The target was the transcriptional antiterminator Rof from Leptospira.

Target sequence: MNVYVPVACDFYDRLEEIVLRKRKVSLEWIGENETQPVKTPKIRILDLVSANREEFAVLEGGEKIRLDKILKIES

Starting minibinder: GLFKDLVRLFRRRIRKAESAREAYEIYREFAGVVAALAGSLSEDERFIAERAYERIRQIYERLAEREAAQ

Structure prediction before any mutation:
């Protein structure tokens, strides 16, 4: 993965509200070695976590996505 | 962890601030907590604090600009 530049504070706040309100959302995201994004089914984001100056969303099902790989959030 | 949860509470408070004075008071409280814990914070916790400082500053500046225009 490339060097993480923190996402905009407003985008982070949107994700945090989704966590706190336990809303189900669909995320469009792109993996490191992929050329096309994928969409999740409607799922909850269990938590936002930080490690080594990178920020991640922990999804239902255990997947951990670095925040800068998330392209869209659909309710 | 405990510090992450505390930061989350401060982030919620700053989002609800209605005046530059209120935002400044929140900043001062947060800075006091970080200072009291400085030697105990991990690198990851320091980063979490940095991100919270960025948000608090952003909200304060927005409110101060709005009030200066009134």
């Amino acid at each position: 993965m490339n060097v993480y530049v923190p996402v905009a504070c407003d985008f982070y706040d949107r994700l945090e509200e989704i966590v706190l309100r336990k809303r189900k959302v669909s995320l469009e995201w792109i993996g490191e070695n992929e050329t096309q994004p994928v969409k999740t089914p409607k799922i909850r984001i269990l938590d936002l976590v930080s490690a080594n100056r990178e920020e991640f969303a922990v999804l239902e099902g255990g997947e951990k996505i670095r925040l800068d790989k998330i392209l869209k959030i659909e309710s | 962890g405990l510090f992450k949860d505390l930061v989350r509470l401060f982030r919620r408070r700053i989002r609800k601030a209605e005046s530059a004075r209120e935002a400044y008071e929140i900043y001062r409280e947060f800075a006091g907590v970080v200072a009291a814990l400085a030697g105990s914070l991990s690198e990851d916790e320091r980063f979490i604090a940095e991100r919270a400082y960025e948000r608090i500053r952003q909200i304060y500046e927005r409110l101060a600009e709005r009030e200066a225009a009134q």

All structures and outcomes here were computed predictions, with no experimental testing behind them.

Round 1 tried Arg55Gly in the binder's third helix, where the arginine lay against target Cys9 and formed salt bridges with Asp10 and Asp13. With glycine there, predicted affinity fell sharply relative to the parent, meaning the best design so far. No reliable binding pose emerged, probably because glycine gave up those contacts and is also a poor helix former.

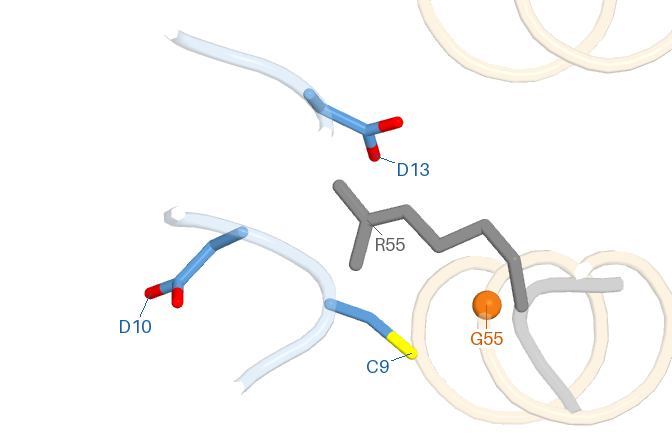
Arg55Gly beside target Cys9, Asp10 and Asp13, with the old side chain gray, the new one orange and target residues blue. Each close-up shows one of several predicted models, with close polar atoms joined by dashes; the description keeps to bonds found in a majority of the models.

Round 2 paired Arg12Glu with Arg51Lys. Binder Arg12 sat near the like-charged target Arg21, while binder Arg51 rested on target Pro6, hydrogen-bonded to the Val7 backbone and salt-bridged Glu55. The pair hurt predicted binding and left the pose uncertain. Lysine kept the charge at 51 but may have lacked arginine's reach.

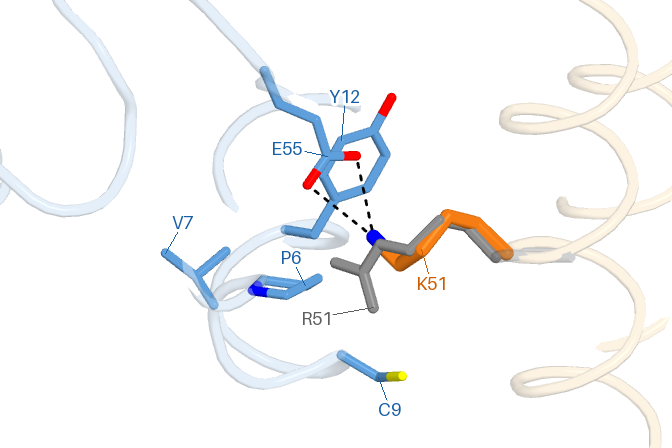
Arg51Lys with target Pro6, Val7, Cys9, Tyr12 and Glu55.

Round 3 made Ala31Ser in helix 2, at a position with no stable target contact. In the predictions it roughly matched the parent, which was retained. Serine did not engage the target either, although binder Arg12 no longer sat close to target Arg21.

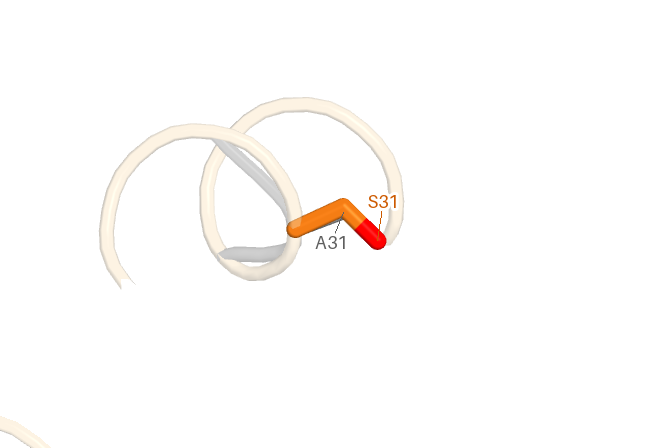
Ala31Ser, with no target residue near enough to draw.

Round 4 combined Lys4Glu, Ile48Val, Glu54Asp and Gln58Arg. Lys4 had paired with target Asp47 and hydrogen-bonded to the Leu48 backbone, and Ile48 had leaned on target Ser50. Glu54 and Gln58 grazed target Cys9, the latter also Asp10. Together, the mutations severely impaired modelled binding. The pose was unresolved, and placing glutamate opposite an aspartate was one plausible cause.

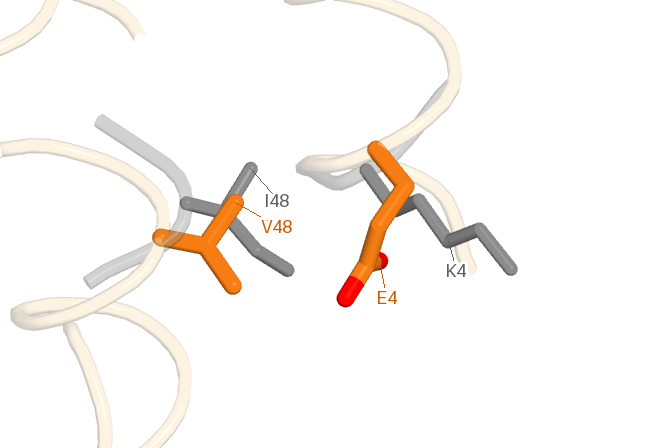
Lys4Glu and Ile48Val, with the old binder overlaid on the new pose and no target residue in range.

Round 5 brought Arg12His, Asp44Thr, Ile48Tyr and Arg51Ile. Asp44 had touched target Ala51 and hydrogen-bonded to the Asn52 backbone, while the other three faced target Arg21, Ser50 and the Pro6/Val7/Glu55 patch, respectively. This variant was predicted to bind far more loosely. It could not be placed with confidence, perhaps because so much of helix 3 changed at once.

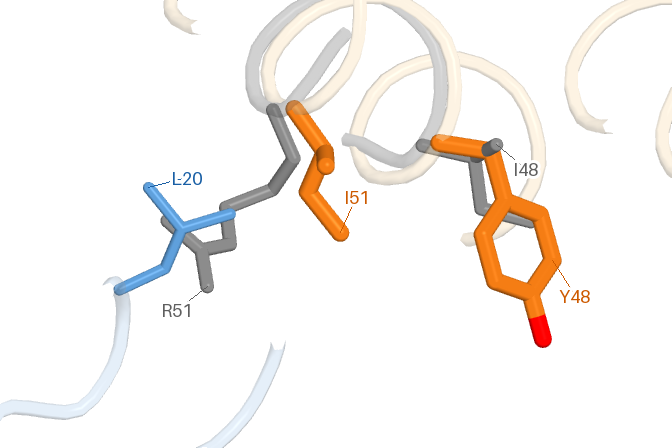
Arg51Ile and Ile48Tyr with target Leu20, the old binder superimposed on the new pose.

Round 6 tested Arg8Glu, Arg11Pro, Glu50Arg and Gln58Leu. Salt bridges had linked Arg8 to target Glu16 and Asp47, Arg11 to target Asp13 and Glu16, and Glu50 to target Arg53, while Gln58 was peripheral. There was reason to expect much weaker binding. No dependable pose was found, and either charge reversal, or the proline within helix 1, could have contributed.

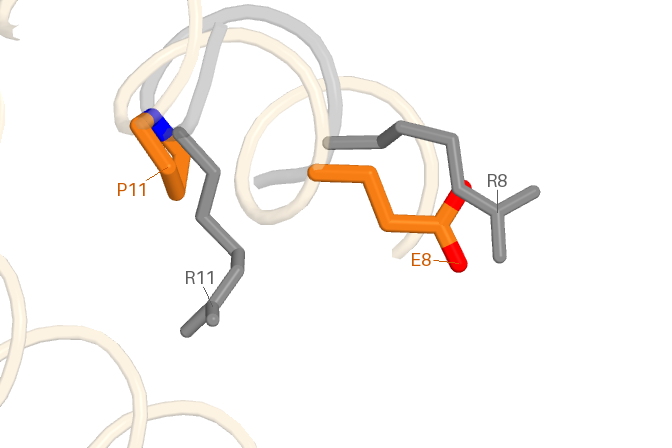
Arg8Glu and Arg11Pro, with the old binder laid over the new pose and no target residue close enough to show.

Round 7 made Arg51Val, replacing the arginine that spanned target Pro6, Val7 and Glu55. With valine in the binder, predicted affinity fell. The pose became uncertain, presumably because a short, nonpolar side chain could supply neither the hydrogen bond nor the salt bridge.

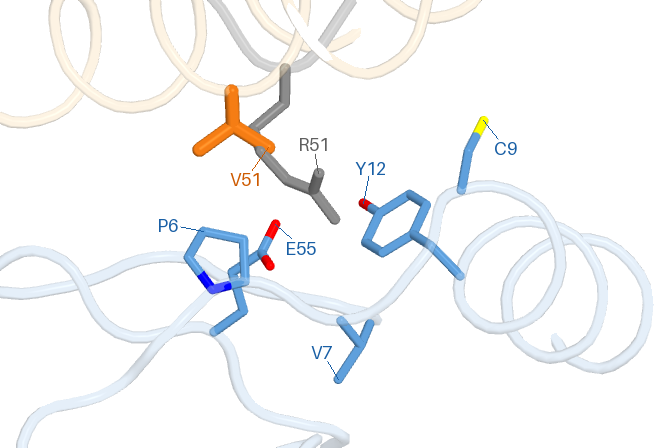
Arg51Val with target Pro6, Val7, Cys9, Tyr12 and Glu55.

Round 8 grouped Arg12Ala, Ala31Ser, Ile48Asp and Arg55Gln. Arg12 had been near target Arg21, Ala31 off the interface, Ile48 on target Ser50, and Arg55 on target Cys9, Asp10 and Asp13. On evaluation, the set badly hurt computed binding. Losing the Arg55 salt bridges may have mattered, but there was no trustworthy pose to check.

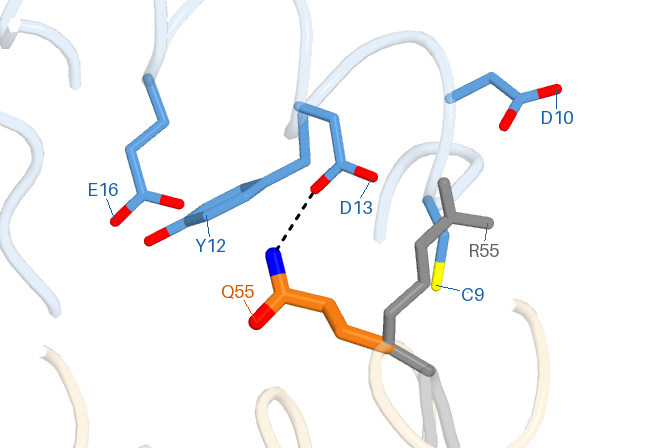
Arg55Gln with target Cys9, Asp10, Tyr12, Asp13 and Glu16.

Round 9 joined Arg11Phe to Glu50Asp. Arg11 had lain against target Tyr12 and paired with Asp13 and Glu16, and Glu50 had reached target Arg53. The variant's predicted standing was far below the parent's, with no settled pose. Removing one charge and shortening the reach of another plausibly weakened both attachment points.

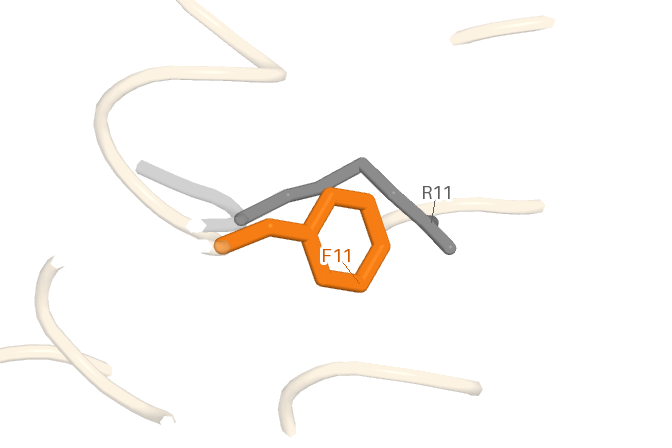
Arg11Phe, with the old binder aligned to the new pose and no target residue within drawing distance.

Round 10 took Arg51Lys alone, again opposite target Pro6, Val7 and Glu55. Once introduced, it greatly impaired predicted binding and left the placement unclear. Since valine had also done poorly, this site seemed to need arginine's length and branched hydrogen-bonding group, beyond simple positive charge.

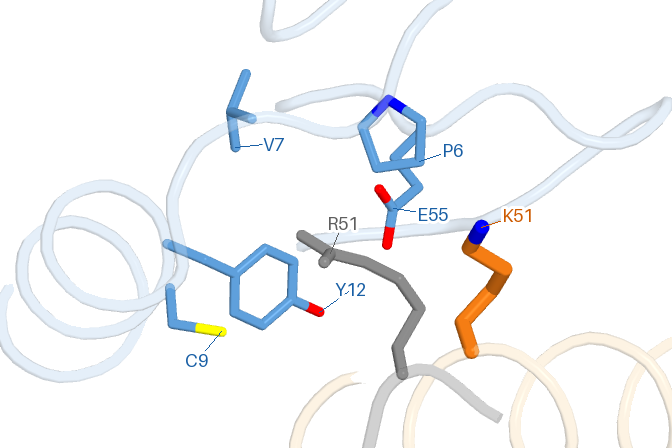
Arg51Lys among target Pro6, Val7, Cys9, Tyr12 and Glu55.

Round 11 isolated Ile48Asp, where isoleucine had rested against target Ser50. This design was predicted to bind more tightly and became the parent. Aspartate hydrogen-bonded to that serine, suggesting that a polar partner suited the hydroxyl better than a hydrocarbon did. The other mutations in round 8 had apparently masked the benefit.

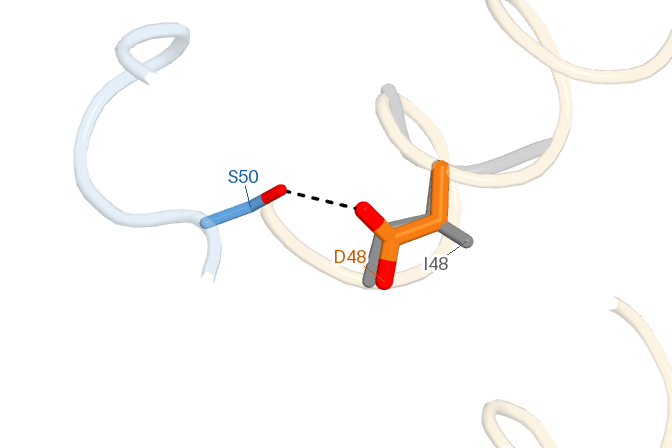
Ile48Asp beside target Ser50.

Round 12 added Ala35Glu in helix 2, where alanine had no lasting contact with the target. Binding was expected to be stronger, and the mutation was carried forward. Glutamate made no steady contact either, so the contacts did not explain the gain.

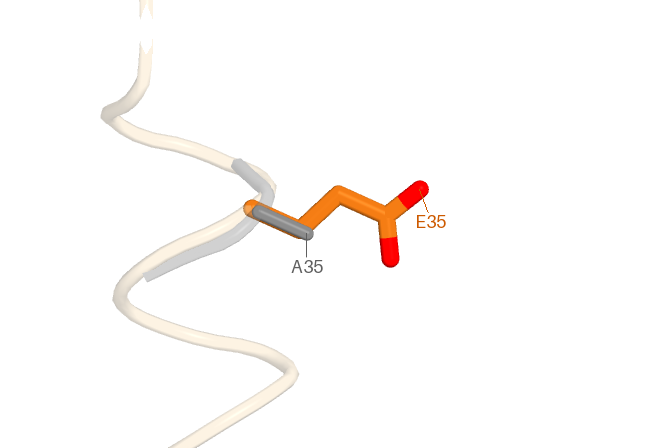
Ala35Glu, with no target residue close enough to draw.

Round 13 combined Ala31Ser, away from the interface, with Gln58Glu, whose glutamine now rested on target Cys9. With both in place, predicted affinity rose, giving a new parent. Glu58 only brushed that cysteine, and binder Arg12 gained a salt bridge to target Glu17. Binder Arg55 traded its salt bridge with target Asp10 for packing, and binder Arg8 lost contact with target Leu20. Ala31Ser had been neutral earlier, which pointed toward Gln58Glu, but that test had used a different parent.

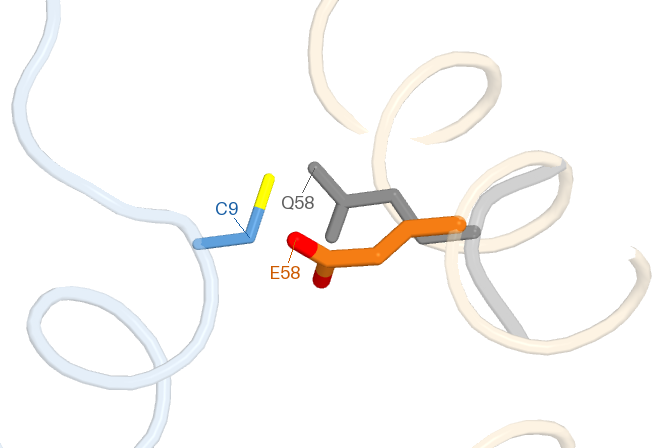
Gln58Glu beside target Cys9.

Round 14 tried Arg55Gln alone, where arginine lay against target Cys9 and Asp10 and salt-bridged Asp13. The mutation hurt modelled binding and was dropped. Glutamine kept the Cys9 contact and hydrogen-bonded to Asp13, probably a weaker substitute for a charge pair on this acidic patch.

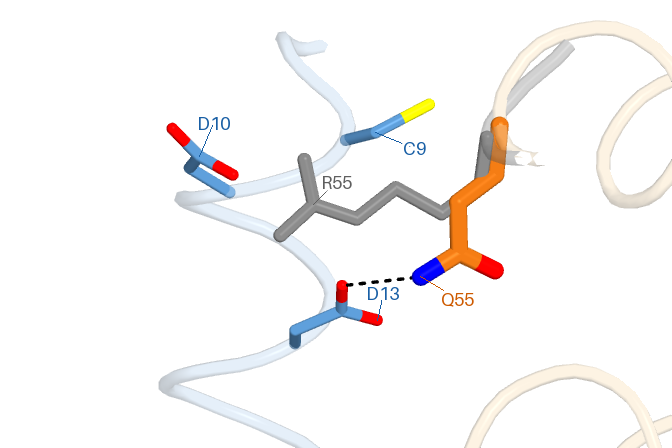
Arg55Gln with target Cys9, Asp10 and Asp13.

Round 15 made Lys4Val, Arg11Lys, Phe47Tyr and Arg55His. Lys4 had held target Asp47 and Leu48, and Arg11 target Tyr12 and Asp13. Phe47 had covered target Ser50, Arg53 and Glu55, and Arg55 the patch around target Cys9. In the predictions, the set fell far short of the parent. Val4 lost its hold, while Lys11 paired with target Asp13 and Glu16 but left Tyr12. Tyr47 hydrogen-bonded to the target's Arg53 backbone, and His55 to its Asp13. The new bonds apparently could not offset the combined losses.

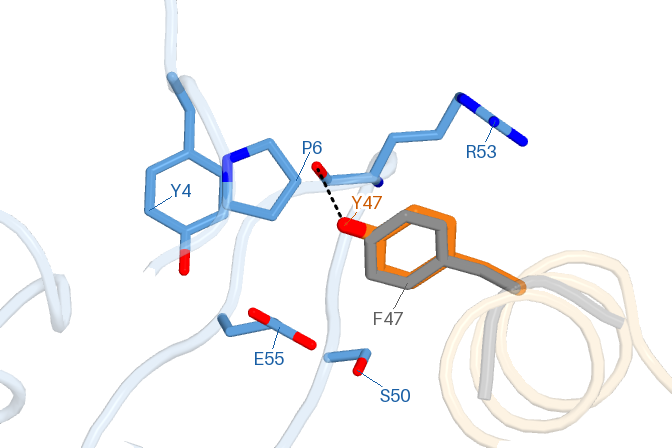
Phe47Tyr with target Tyr4, Pro6, Ser50, Arg53 and Glu55.

Round 16 brought Arg12Val, Ala23Val, Arg28Leu and Arg55Gln. Arg12 had paired with target Glu17 and touched Leu20, but also sat near Arg21. Binder Ala23 and Arg28 had no stable target contacts, and Arg55 still met target Cys9, Asp10 and Asp13. Introduced together, the mutations improved predicted binding, and all were kept.

Val12 just grazed target Leu20, positions 23 and 28 stayed off the interface, and Gln55 behaved as in round 14. Binder Arg8 now packed against target Leu20, and Glu58 against target Cys9. Because Arg55Gln alone had been unfavorable, the other three seemed to outweigh it collectively, perhaps partly by relieving repulsion from target Arg21.

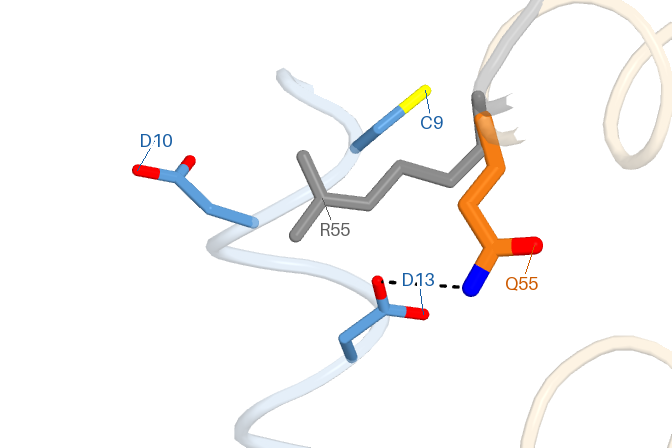
Arg55Gln beside target Cys9, Asp10 and Asp13.

Round 17 tested Arg15Tyr, Asp48Ser, Arg51Ile and Gln55Lys. Arg15 had salt-bridged target Asp13, Glu16 and Glu17, and the others had engaged target Ser50, Pro6/Val7/Glu55 and Cys9/Asp13, respectively. The result was modelled as binding much more loosely. It had no convincing pose, plausibly because two well-connected arginines went at once.

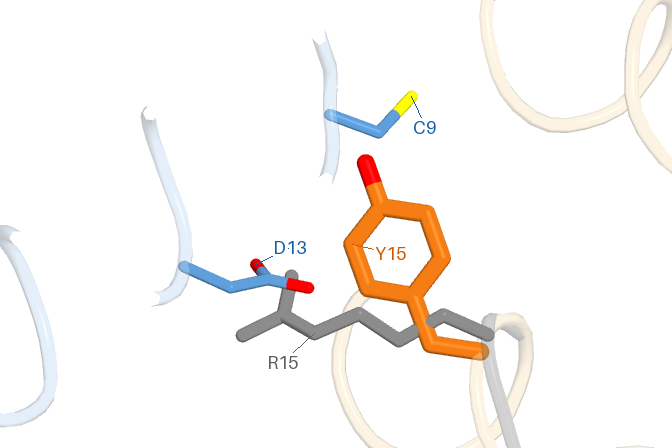
Arg15Tyr with target Cys9 and Asp13, the old binder overlaid on the new pose.

Round 18 took Arg15Tyr by itself, opposite the same three target acids. Binding was expected to be far weaker. Tyrosine merely lay against target Asp13, suggesting that an aromatic ring could not replace positive charge in this cluster.

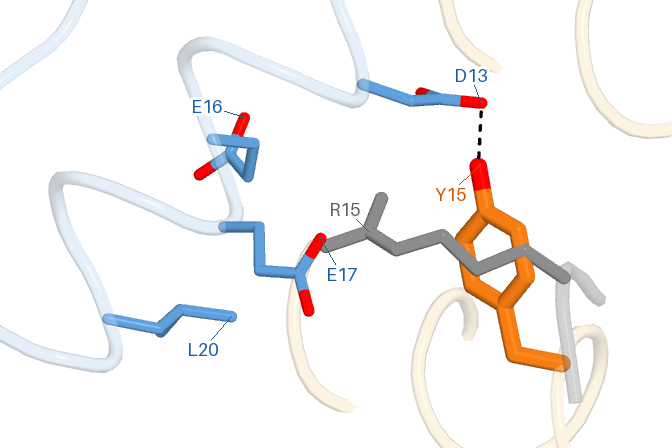
Arg15Tyr with target Asp13, Glu16, Glu17 and Leu20.

Round 19 made Glu54Leu, where glutamate had only skimmed target Cys9. With leucine there, predicted affinity dropped steeply, and the parent stood. Leucine touched the cysteine just as lightly. Binder Arg15 lost target Glu17 and Phe47 lost target Ser50, while Arg11 gained target Glu16 and Arg51 gained target Tyr12. These shifts hinted at an indirect effect but did not explain its size.

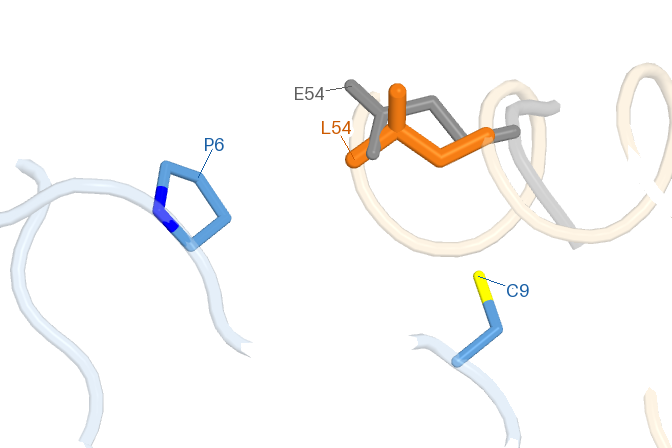
Glu54Leu with target Pro6 and Cys9.

The best design overall came from round 16 and was predicted to bind far better than the start. It carried Arg12Val, Ala23Val, Arg28Leu, Ala31Ser, Ala35Glu, Ile48Asp, Arg55Gln and Gln58Glu.

Final sequence: GLFKDLVRLFRVRIRKAESAREVYEIYLEFSGVVEALAGSLSEDERFDAERAYEQIREIYERLAEREAAQ

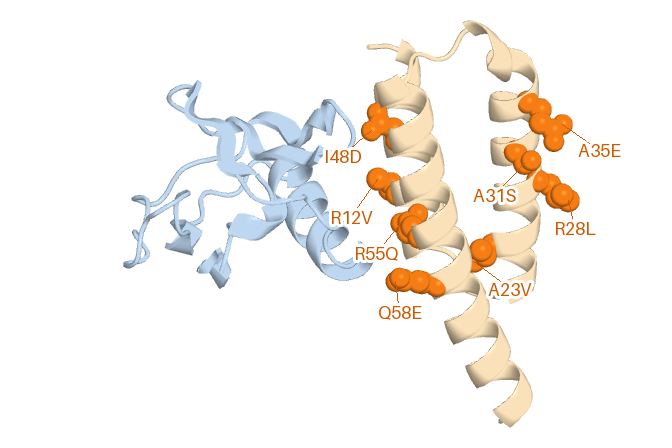
The whole final complex, with the target pale blue, the binder pale orange and side chains that differ from the start as orange spheres.

On binder helix 1, the predictions favored positive charge facing the target's Asp13, Glu16, Glu17 and Asp47. Arg15 had the clearest support, while Lys4, Arg8 and Arg11 were changed only in combinations. Position 12, near target Arg21, accommodated a neutral valine.

On binder helix 3, they favored arginine at 51 for the target's Pro6/Val7/Glu55 patch, aspartate at 48 for target Ser50, and glutamate over leucine at 54. Binder Asp44, Phe47 and Glu50 completed the modelled grip on the target's Ser50 to Glu55 stretch, though none was tested alone. At binder position 55, arginine did best in single comparisons, with glutamine workable alongside other changes. The predictions argued against glycine at 55, tyrosine at 15, even the conservative lysine at 51, and assuming that a residue with little target contact was free to change.